The target was a histidine-containing phosphotransfer (HPt) domain protein from Flavobacteriaceae, and the sequence used may represent a single domain of it.

Target sequence: MIYNLDKINELAEGDNDFIMAVVGVFLEEVPQDLAELEVALRQKNFESVYKLAHKIKPNVDLLGMEDTRKIALNIETLGKKGKSEEAEITRLVPLLKEDINQVVSELKNDFSF

The site was mostly helical. One part ran from target K7 to V22 and included an acidic loop, E13, G14 and D15, flanked by the hydrophobic L11 and F18. The other lay around target H54, P58, D61 and L62. The binder was an antibody Fv, whose residues are marked heavy or light and numbered sequentially along each chain.

Starting sequences: VH: QVELVQSGAEVKKPGESLKISCKGSGYTFTSRAIGWVRQAPGKGLEWMGIIAPSDSHVRYSPSFQGQVTISADKSISTAYLQWSSLKASDTAMYYCATRRRGSLAFAYWGQGTLVTVSS VL: DIALTQPASVSGSPGQSITISCTGTSSDVGALNFVSWYQQHPGKAPKLMIYDVSNRASGVSNRFSGSKSGNTASLTISGLQAEDEADYYCSSVDVSTLLYVFGGGTKLTVL

In silico complex, binder last:
Amino acid sequence: MIYNLDKINELAEGDNDFIMAVVGVFLEEVPQDLAELEVALRQKNFESVYKLAHKIKPNVDLLGMEDTRKIALNIETLGKKGKSEEAEITRLVPLLKEDINQVVSELKNDFSF
Amino acid sequence: QVELVQSGAEVKKPGESLKISCKGSGYTFTSRAIGWVRQAPGKGLEWMGIIAPSDSHVRYSPSFQGQVTISADKSISTAYLQWSSLKASDTAMYYCATRRRGSLAFAYWGQGTLVTVSS
Amino acid sequence: DIALTQPASVSGSPGQSITISCTGTSSDVGALNFVSWYQQHPGKAPKLMIYDVSNRASGVSNRFSGSKSGNTASLTISGLQAEDEADYYCSSVDVSTLLYVFGGGTKLTVL
């Protein structure tokens, strides 16, 4: 299991409707953000790359995915530097994708989406 | 219809203790967290903390950690905000609020309790 | 605690549209959709107007709408009316600290 609900449970304070809402929004939005990040990288639009990594980062953090959060932070930091870091960004994005694909699969299974 | 009714206004001197209350009705009291919000005269809203009444787990804003105690008595559907030693700077309006189901937003608010601390 | 940044005041004439901004960080406003907006008339408790960025609370006029872009949320009031004159607060939750944070408030004046 690549995720945990410790932060979400603390915020929810026993409200299961909130937990389901957070998971639903994640499944609806984060895969799209990742897809847009991949397009931005292919277009060498490093401003969009770092902005999308910035947007993804808190979402994986909320799910307790610390290693994934670090990958997103690295992509954001390198993207702010721009084209000089393209090779390392190109190496990191597939790692972020793998983790997001895995958590999407796990969430769909665990929450019956 | 969710309702929160707070205890009446208080006039206190510095160093005195105080416990104010917020009674919930129209819902299952243990199913929703209750937050406390301070508003100093002429100032904005400040989140103080939140309690889950089912297990009495409390989260405090760092600004209020150790300054107040938040508690609940689920047998009478009531949450509390308490000071052991009031300061003049504690003069404010205090609101309790509970959340909309499925959201972190405070949809239901008590009428407020004005606390005045002066010598 | 860092408050969310709102303009201290905004004004508009009846029938106009106004927008109130609320700027935070990537860990609060820029994170998942936890932004709420509250209206407060003098001497009254706050009233929830918008939750989860853009959803109107029950009984709230469709003249009120919310949105966000990046780390900035916006409350838009169209068809401004005298009763809209109030203080407006945004709030969010920081995903790293799990703390609620309010904006400093905006006084809306209807001229």
């Amino acid at each position: 299991m690549i995720y945990n609900l410790d932060k979400i449970n603390e915020l929810a304070e026993g409200d299961n409707d909130f937990i389901m809402a957070v998971v639903g929004v994640f499944l609806e939005e984060v895969p799209q953000d990742l897809a847009e990040l991949e397009v931005a990288l292919r277009q060498k639009n490093f401003e969009s790359v770092y902005k999308l990594a910035h947007k993804i980062k808190p979402n994986v953090d909320l799910l307790g995915m610390e290693d994934t959060r670090k990958i997103a932070l690295n992509i954001e930091t390198l993207g702010k530097k721009g084209k000089s870091e393209e090779a390392e960004i190109t190496r990191l994005v597939p790692l972020l994708k793998e983790d997001i694909n895995q958590v999407v699969s796990e969430l769909k299974n665990d929450f019956s989406f | 219809q969710v309702e929160l009714v707070q205890s009446g206004a208080e006039v206190k001197k510095p160093g005195e203790s105080l416990k104010i209350s917020c009674k919930g009705s129209g819902y299952t009291f243990t199913s929703r967290a209750i937050g406390w919000v301070r508003q100093a005269p002429g100032k904005g809203l400040e989140w103080m903390g939140i309690i889950a009444p089912s297990d009495s787990h409390v989260r405090y804003s760092p600004s209020f950690q150790g300054q107040v105690t938040i508690s609940a008595d689920k047998s009478i559907s009531t949450a509390y905000l308490q000071w052991s030693s009031l300061k003049a700077s504690d003069t404010a309006m205090y609101y309790c609020a509970t959340r909309r189901r499925g959201s972190l937003a405070f949809a239901y608010w008590g009428q407020g309790t004005l606390v005045t601390v002066s010598s | 605690d860092i408050a969310l940044t709102q303009p201290a005041s905004v004004s508009g004439s009846p029938g106009q549209s106004i927008t109130i901004s609320c700027t935070g960080t990537s860990s609060d406003v820029g994170a998942l959709n936890f932004v709420s907006w509250y209206q407060q008339h003098p001497g009254k408790a706050p009233k929830l107007m918008i939750y989860d960025v853009s959803n109107r609370a029950s009984g709230v006029s469709n003249r009120f709408s919310g949105s966000k872009s990046g780390n900035t949320a916006s409350l838009t009031i169209s068809g401004l009316q005298a009763e809209d004159e109030a203080d407006y607060y945004c709030s969010s939750v920081d995903v790293s600290t799990l703390l609620y944070v309010f904006g400093g408030g905006t006084k809306l004046t209807v001229l």

All structures and binding effects described here were predicted by a model, and none was measured in the laboratory. Each variant was made from, and compared with, the best design up to that point, called the parent sequence.

The first variant combined heavy A52R with heavy R100L, and predicted binding was improved. In CDR-H2, the alanine had rested against target E13. Arginine kept that contact and added a salt bridge to the carboxylate, a plausible source of the gain. Heavy position 100, in CDR-H3, only grazed target D15 with either side chain, although its contribution was not tested separately. Both replacements entered the parent sequence.

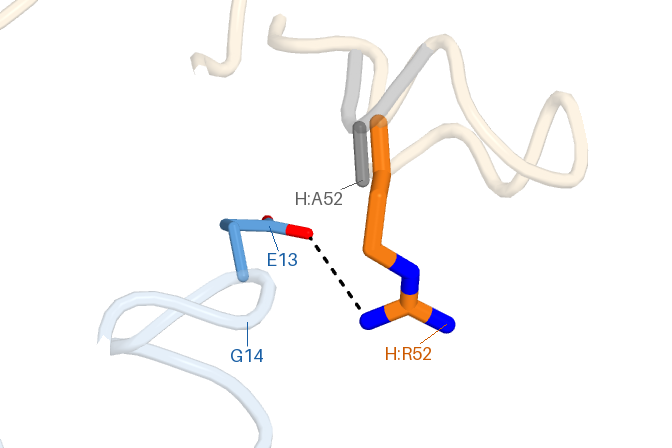
Heavy A52R is shown beside target E13 and G14, with the old side chain gray, the new one orange and the target residues blue. Each close-up shows one of several predicted models, with close polar atoms joined by dashes; the discussion ignores those that don't recur across predictions.

With heavy G102Y and light V95P, the Fv was predicted to bind much more weakly. Heavy position 102 kept its backbone hydrogen bond to target D15, and the tyrosine reached target D17. The proline, in CDR-L3, retained valine's contacts with target P58 and L62 and gained a backbone hydrogen bond to target K7. These contacts did not explain the loss, but removing a flexible glycine or introducing a rigid proline may have strained a loop. Neither replacement was kept.

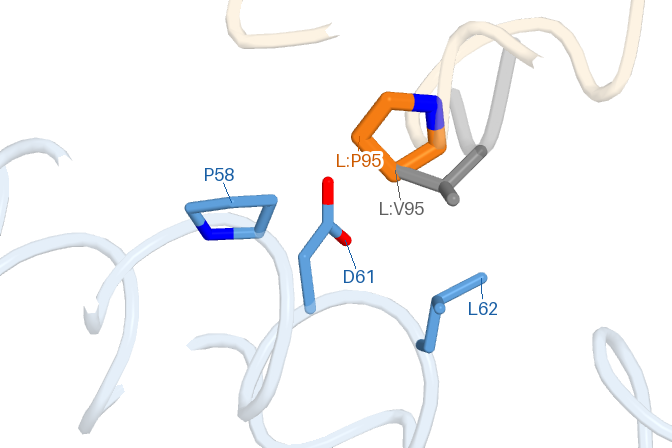
Light V95P is shown with target P58, D61 and L62.

Pairing heavy R99P with light V95I left predicted binding essentially unchanged. The CDR-H3 arginine had hydrogen-bonded to the backbone of target L11 and A12 and leaned on E13, whereas proline made no lasting contact. The isoleucine stayed against target P58 and exchanged L62 for D61. The parent sequence was retained.

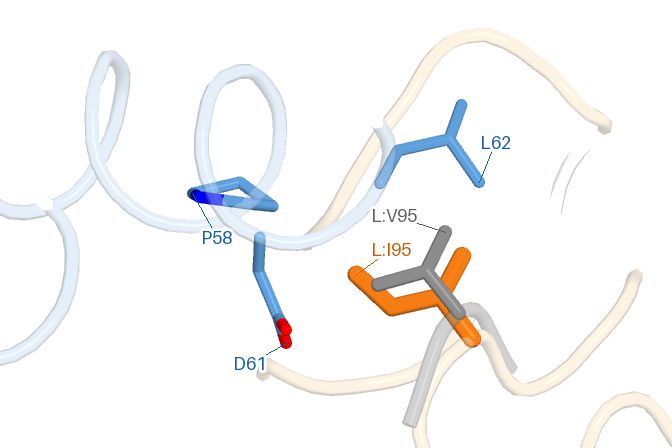
Light V95I is shown near target P58, D61 and L62.

Light G30Q and light V95F together reduced predicted binding. The glutamine gave CDR-L1 a new contact with target P58, while the phenylalanine left P58 to lie against target L11 and L62. Light S26 also lost contact with target H54. An aromatic ring may have fitted less well than the compact valine, though the loss of glycine could also have mattered. The pair was dropped.

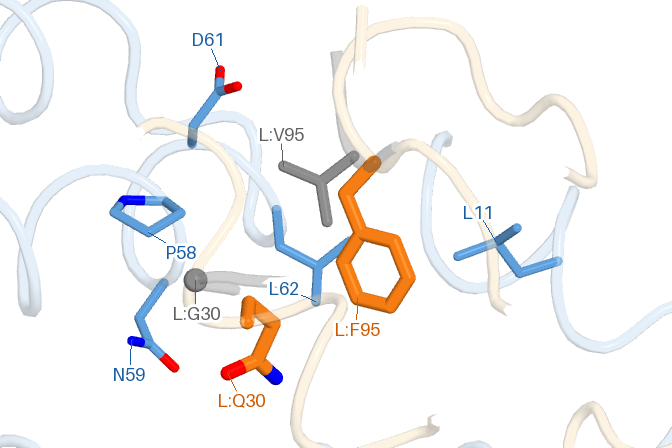
Light V95F and light G30Q are shown among target L11, P58, N59, D61 and L62.

The variant carrying heavy R101P and light L98V was predicted to bind more weakly and was set aside. Heavy R101 had formed salt bridges with target D15 and D17, but proline merely brushed D15. In CDR-L3, valine touched the same residues as leucine, target K7, E10 and L11. The lost charge pairing was the more visible explanation, although the shorter valine may also have fitted less snugly.

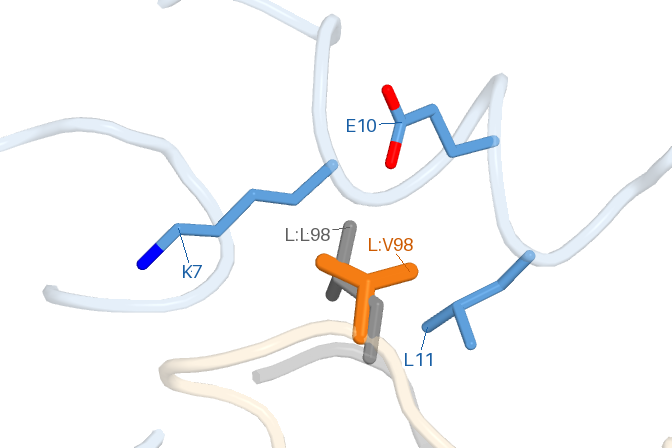
Light L98V is shown against target K7, E10 and L11.

Heavy L104W with light S96E made little difference to predicted binding. The CDR-H3 leucine had spanned target L11 and F18, while tryptophan contacted only F18. The glutamate brought a negative charge close to target D61, and heavy R99 no longer lay against target E13. These apparent drawbacks carried no clear net cost, and the parent sequence stayed as it was.

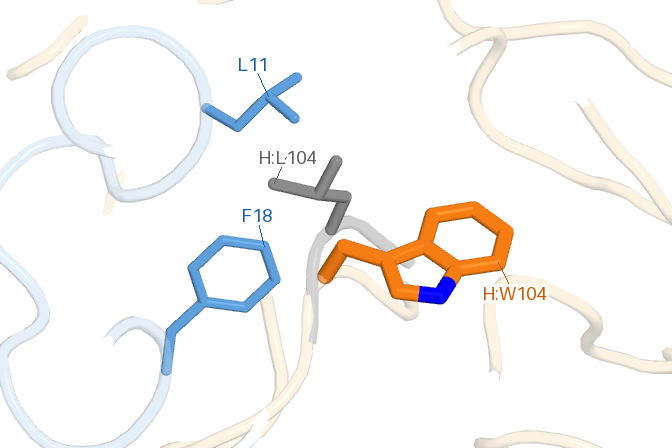
Heavy L104W is shown with target L11 and F18.

When light L32T was combined with light L98Q, predicted binding was reduced. Light L32 had lain against target N59 and L62, whereas threonine only skimmed P58. The glutamine kept target E10 and L11 but lost K7. New polar contacts, including a salt bridge from heavy R59 to target E10, accompanied lost packing at target V22, H54 and P58. Exchanging two leucines for polar residues probably covered the nonpolar surface less well, and neither replacement was retained.

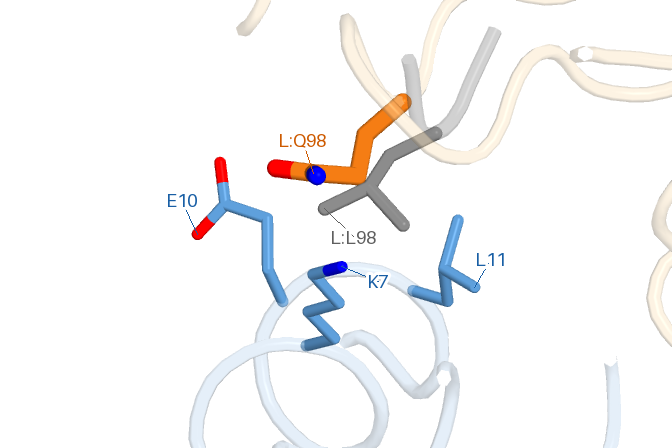
Light L98Q is shown beside target K7, E10 and L11.

Light V95I on its own improved predicted binding and joined the parent sequence. Isoleucine preserves valine's branched shape with one more carbon, and it contacted target P58 and D61 in place of P58 and L62. A closer local fit presumably outweighed the contacts lost between light S26 and target H54 and between light F34 and target V22. Since the same replacement had given no gain alongside heavy R99P, that proline had probably cancelled its benefit.

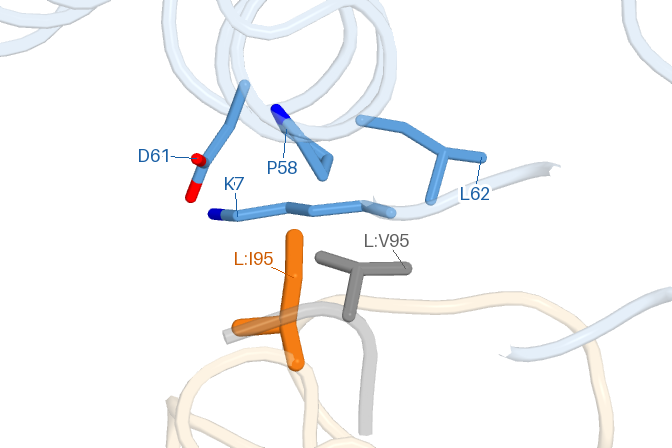
Light V95I is shown with target K7, P58, D61 and L62.

Introducing heavy L104Y and light L98Y greatly reduced predicted binding. The heavy-chain tyrosine lost target L11 and scarcely reached F18, while the light-chain tyrosine remained against target K7, E10 and L11. Neighboring contacts shifted too, with light I95 moving from target D61 to L62. One or both rings may have been too bulky for the space a leucine had filled, and the variant was discarded.

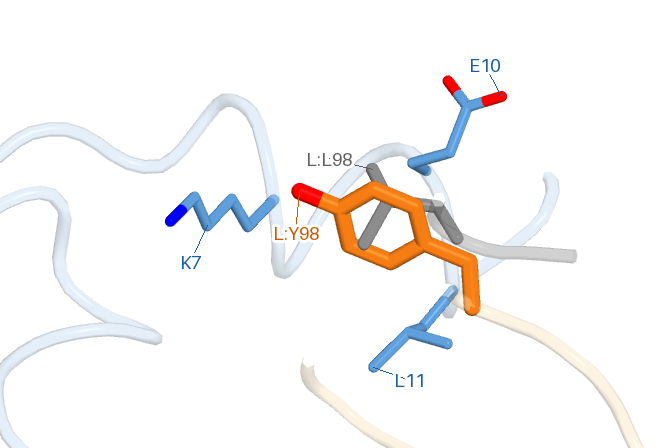
Light L98Y is shown near target K7, E10 and L11.

For heavy R52S with heavy R99F, the prediction was much weaker binding. The two arginines had supplied a salt bridge to target E13 and hydrogen bonds to the backbone of target L11 and A12. The model could not place this variant reliably, so its contacts were unknown, but serine has no charge and the phenylalanine side chain has no comparable hydrogen-bond donor. Both arginines stayed in the parent sequence.

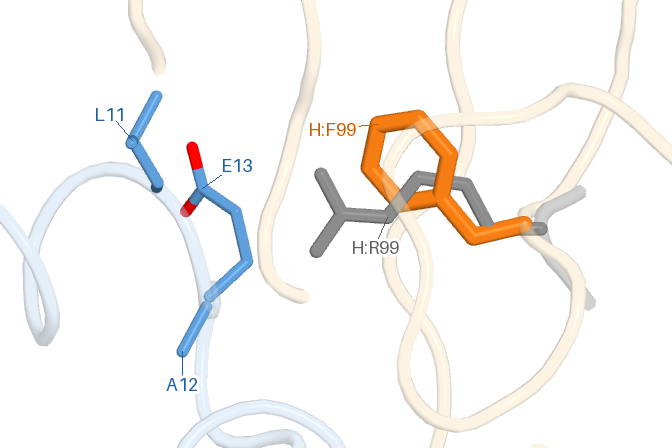
Heavy R99F is shown by target L11, A12 and E13, with the variant laid onto the pose of the parent sequence.

A variant with heavy L104F and light A31I was predicted to bind far more weakly and was not kept. Phenylalanine preserved the contacts with target L11 and F18. In CDR-L1, where alanine had hardly reached target P58, isoleucine met P58, N59 and L62. The contacts offered no clear reason for the decline, and they illustrated that touching more of a target need not mean fitting it better.

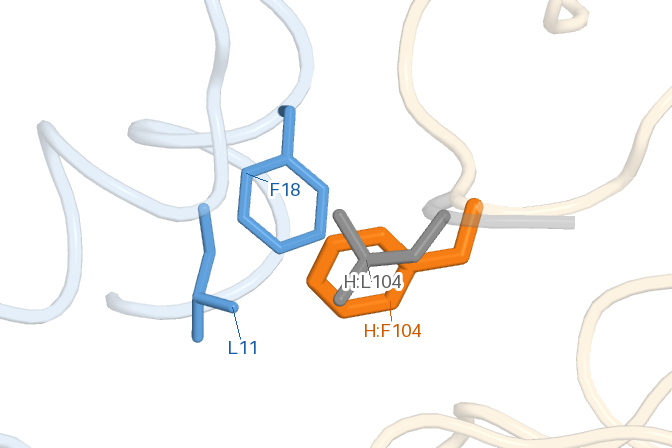
Heavy L104F is shown against target L11 and F18.

After the single replacement heavy H57N, predicted binding was about the same. Histidine and asparagine each made only a glancing contact with target E13, suggesting that this CDR-H2 position was peripheral. The histidine was retained.

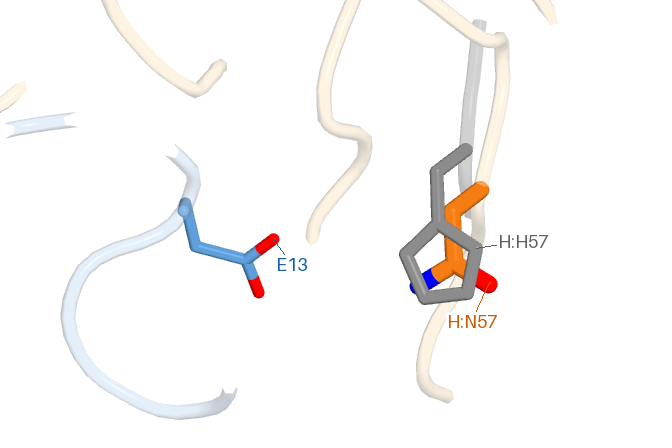
Heavy H57N is shown beside target E13.

Heavy R99I together with heavy R100's earlier substitute changed to glycine, heavy L100G, reduced predicted binding. Isoleucine lost the hydrogen bonds to the target backbone and only brushed target L11, while glycine, like leucine, grazed target D15. The surroundings of target E13 also rearranged: it lost heavy A33, I50 and R59 as partners and came near the like charge of heavy D55. New hydrogen bonds to target N9 and E10 apparently did not compensate, and the parent sequence stood.

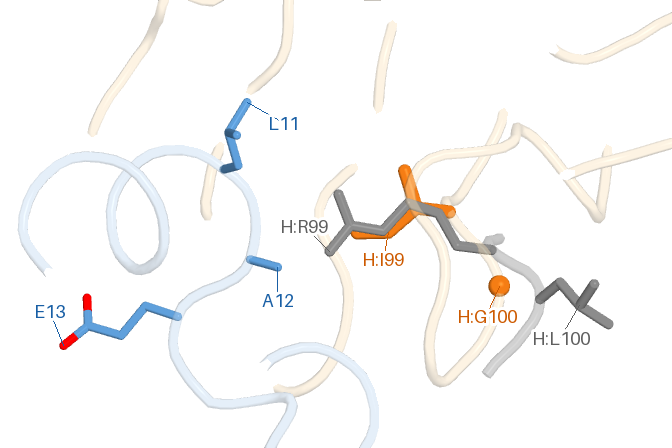
Heavy R99I and heavy L100G are shown with target L11, A12 and E13.

With heavy R99E and light I95E, predicted binding was sharply reduced, and no reliable complex emerged. One glutamate replaced the arginine beside target E13, and the other replaced the isoleucine against target P58 and D61. Repulsion from these acidic neighbors was a reasonable inference, although no modelled contacts could confirm it. Neither was carried forward.

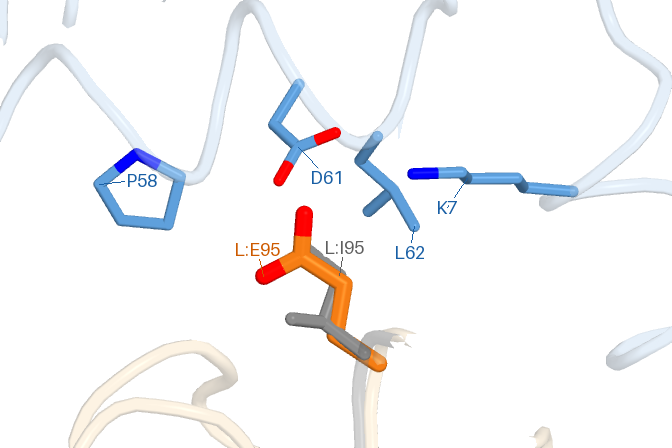
Light I95E is shown by target K7, P58, D61 and L62, with the variant superimposed on the pose of the parent sequence.

Light L98W alone gave a variant predicted to bind much more weakly. Tryptophan touched target K7, E10 and L11 as leucine had, but heavy I50 lost target E13 and light I95 lost target D61. Although light L32 and F34 each gained a contact, the large ring may have pushed the interface out of register. The leucine was kept.

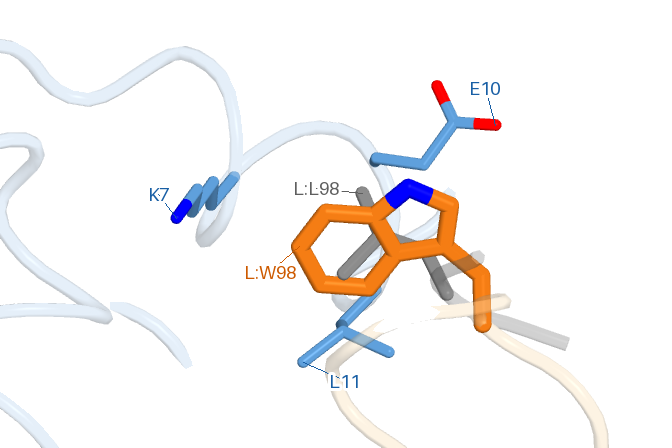
Light L98W is shown with target K7, E10 and L11.

With heavy S103R and light S96D, the Fv was predicted to bind more tightly, and both replacements were adopted. The CDR-H3 arginine, like serine, only skimmed target D15 and F18. In CDR-L3, the aspartate replaced a serine with no stable contact and sat near the like charge of target D61, while light I95 gained a backbone hydrogen bond to target K7. That bond, or longer-range attraction between the arginine and the acidic loop, might have accounted for the gain, but neither replacement was tested alone.

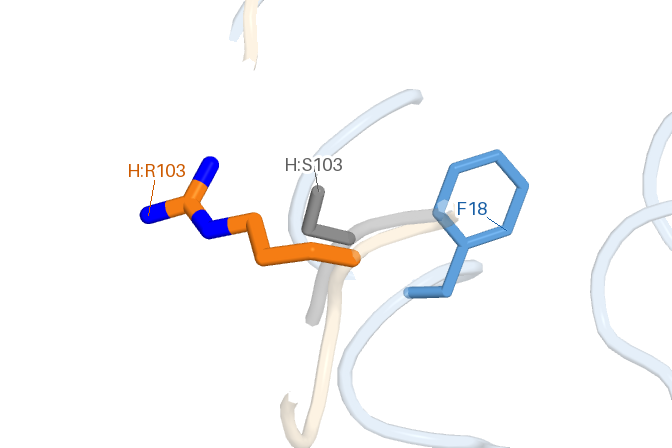
Heavy S103R is shown near target F18.

This variant was the best overall. It carried heavy A52R, R100L and S103R with light V95I and S96D, had a confidently modelled interface, and was predicted to bind far more tightly than the starting design.

Final sequences: VH: QVELVQSGAEVKKPGESLKISCKGSGYTFTSRAIGWVRQAPGKGLEWMGIIRPSDSHVRYSPSFQGQVTISADKSISTAYLQWSSLKASDTAMYYCATRLRGRLAFAYWGQGTLVTVSS VL: DIALTQPASVSGSPGQSITISCTGTSSDVGALNFVSWYQQHPGKAPKLMIYDVSNRASGVSNRFSGSKSGNTASLTISGLQAEDEADYYCSSVDIDTLLYVFGGGTKLTVL

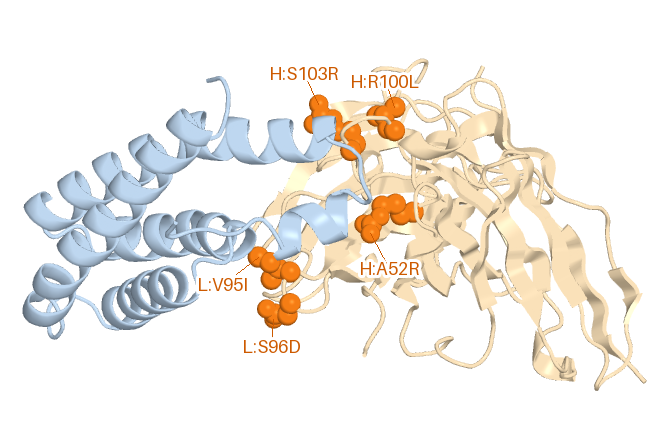
The final complex is shown with the target pale blue, the binder pale orange and the side chains that differ from the start as orange spheres.

Taken together, the predictions favored positive charge and hydrogen-bond donors around the target's acidic loop. Heavy R52 and R59 paired with target E13, heavy A33 and I50 lay against it, and heavy R99 held the backbone of target L11 and A12. Heavy R101 and the backbone of heavy G102 met target D17 and D15, respectively. No variant that replaced heavy R52, R99, R101 or G102 improved predicted binding, although each carried two replacements.

Beside the loop, the predictions favored hydrophobic side chains of moderate size: isoleucine at light 95 against target P58, D61 and L62, and leucine at light 98 against target K7, E10 and L11. Heavy L104, light L32 and light F34 completed the cover over target L11, F18 and L62. The clearest thing to avoid was a large ring at light 98. Paired replacements argued more tentatively against polar residues at light 32 and 98, acids at heavy 99 and light 95, and proline or phenylalanine at light 95. Rings at heavy 104 brought no predicted gain, whereas an acid at light 96 was tolerated despite its nearness to target D61.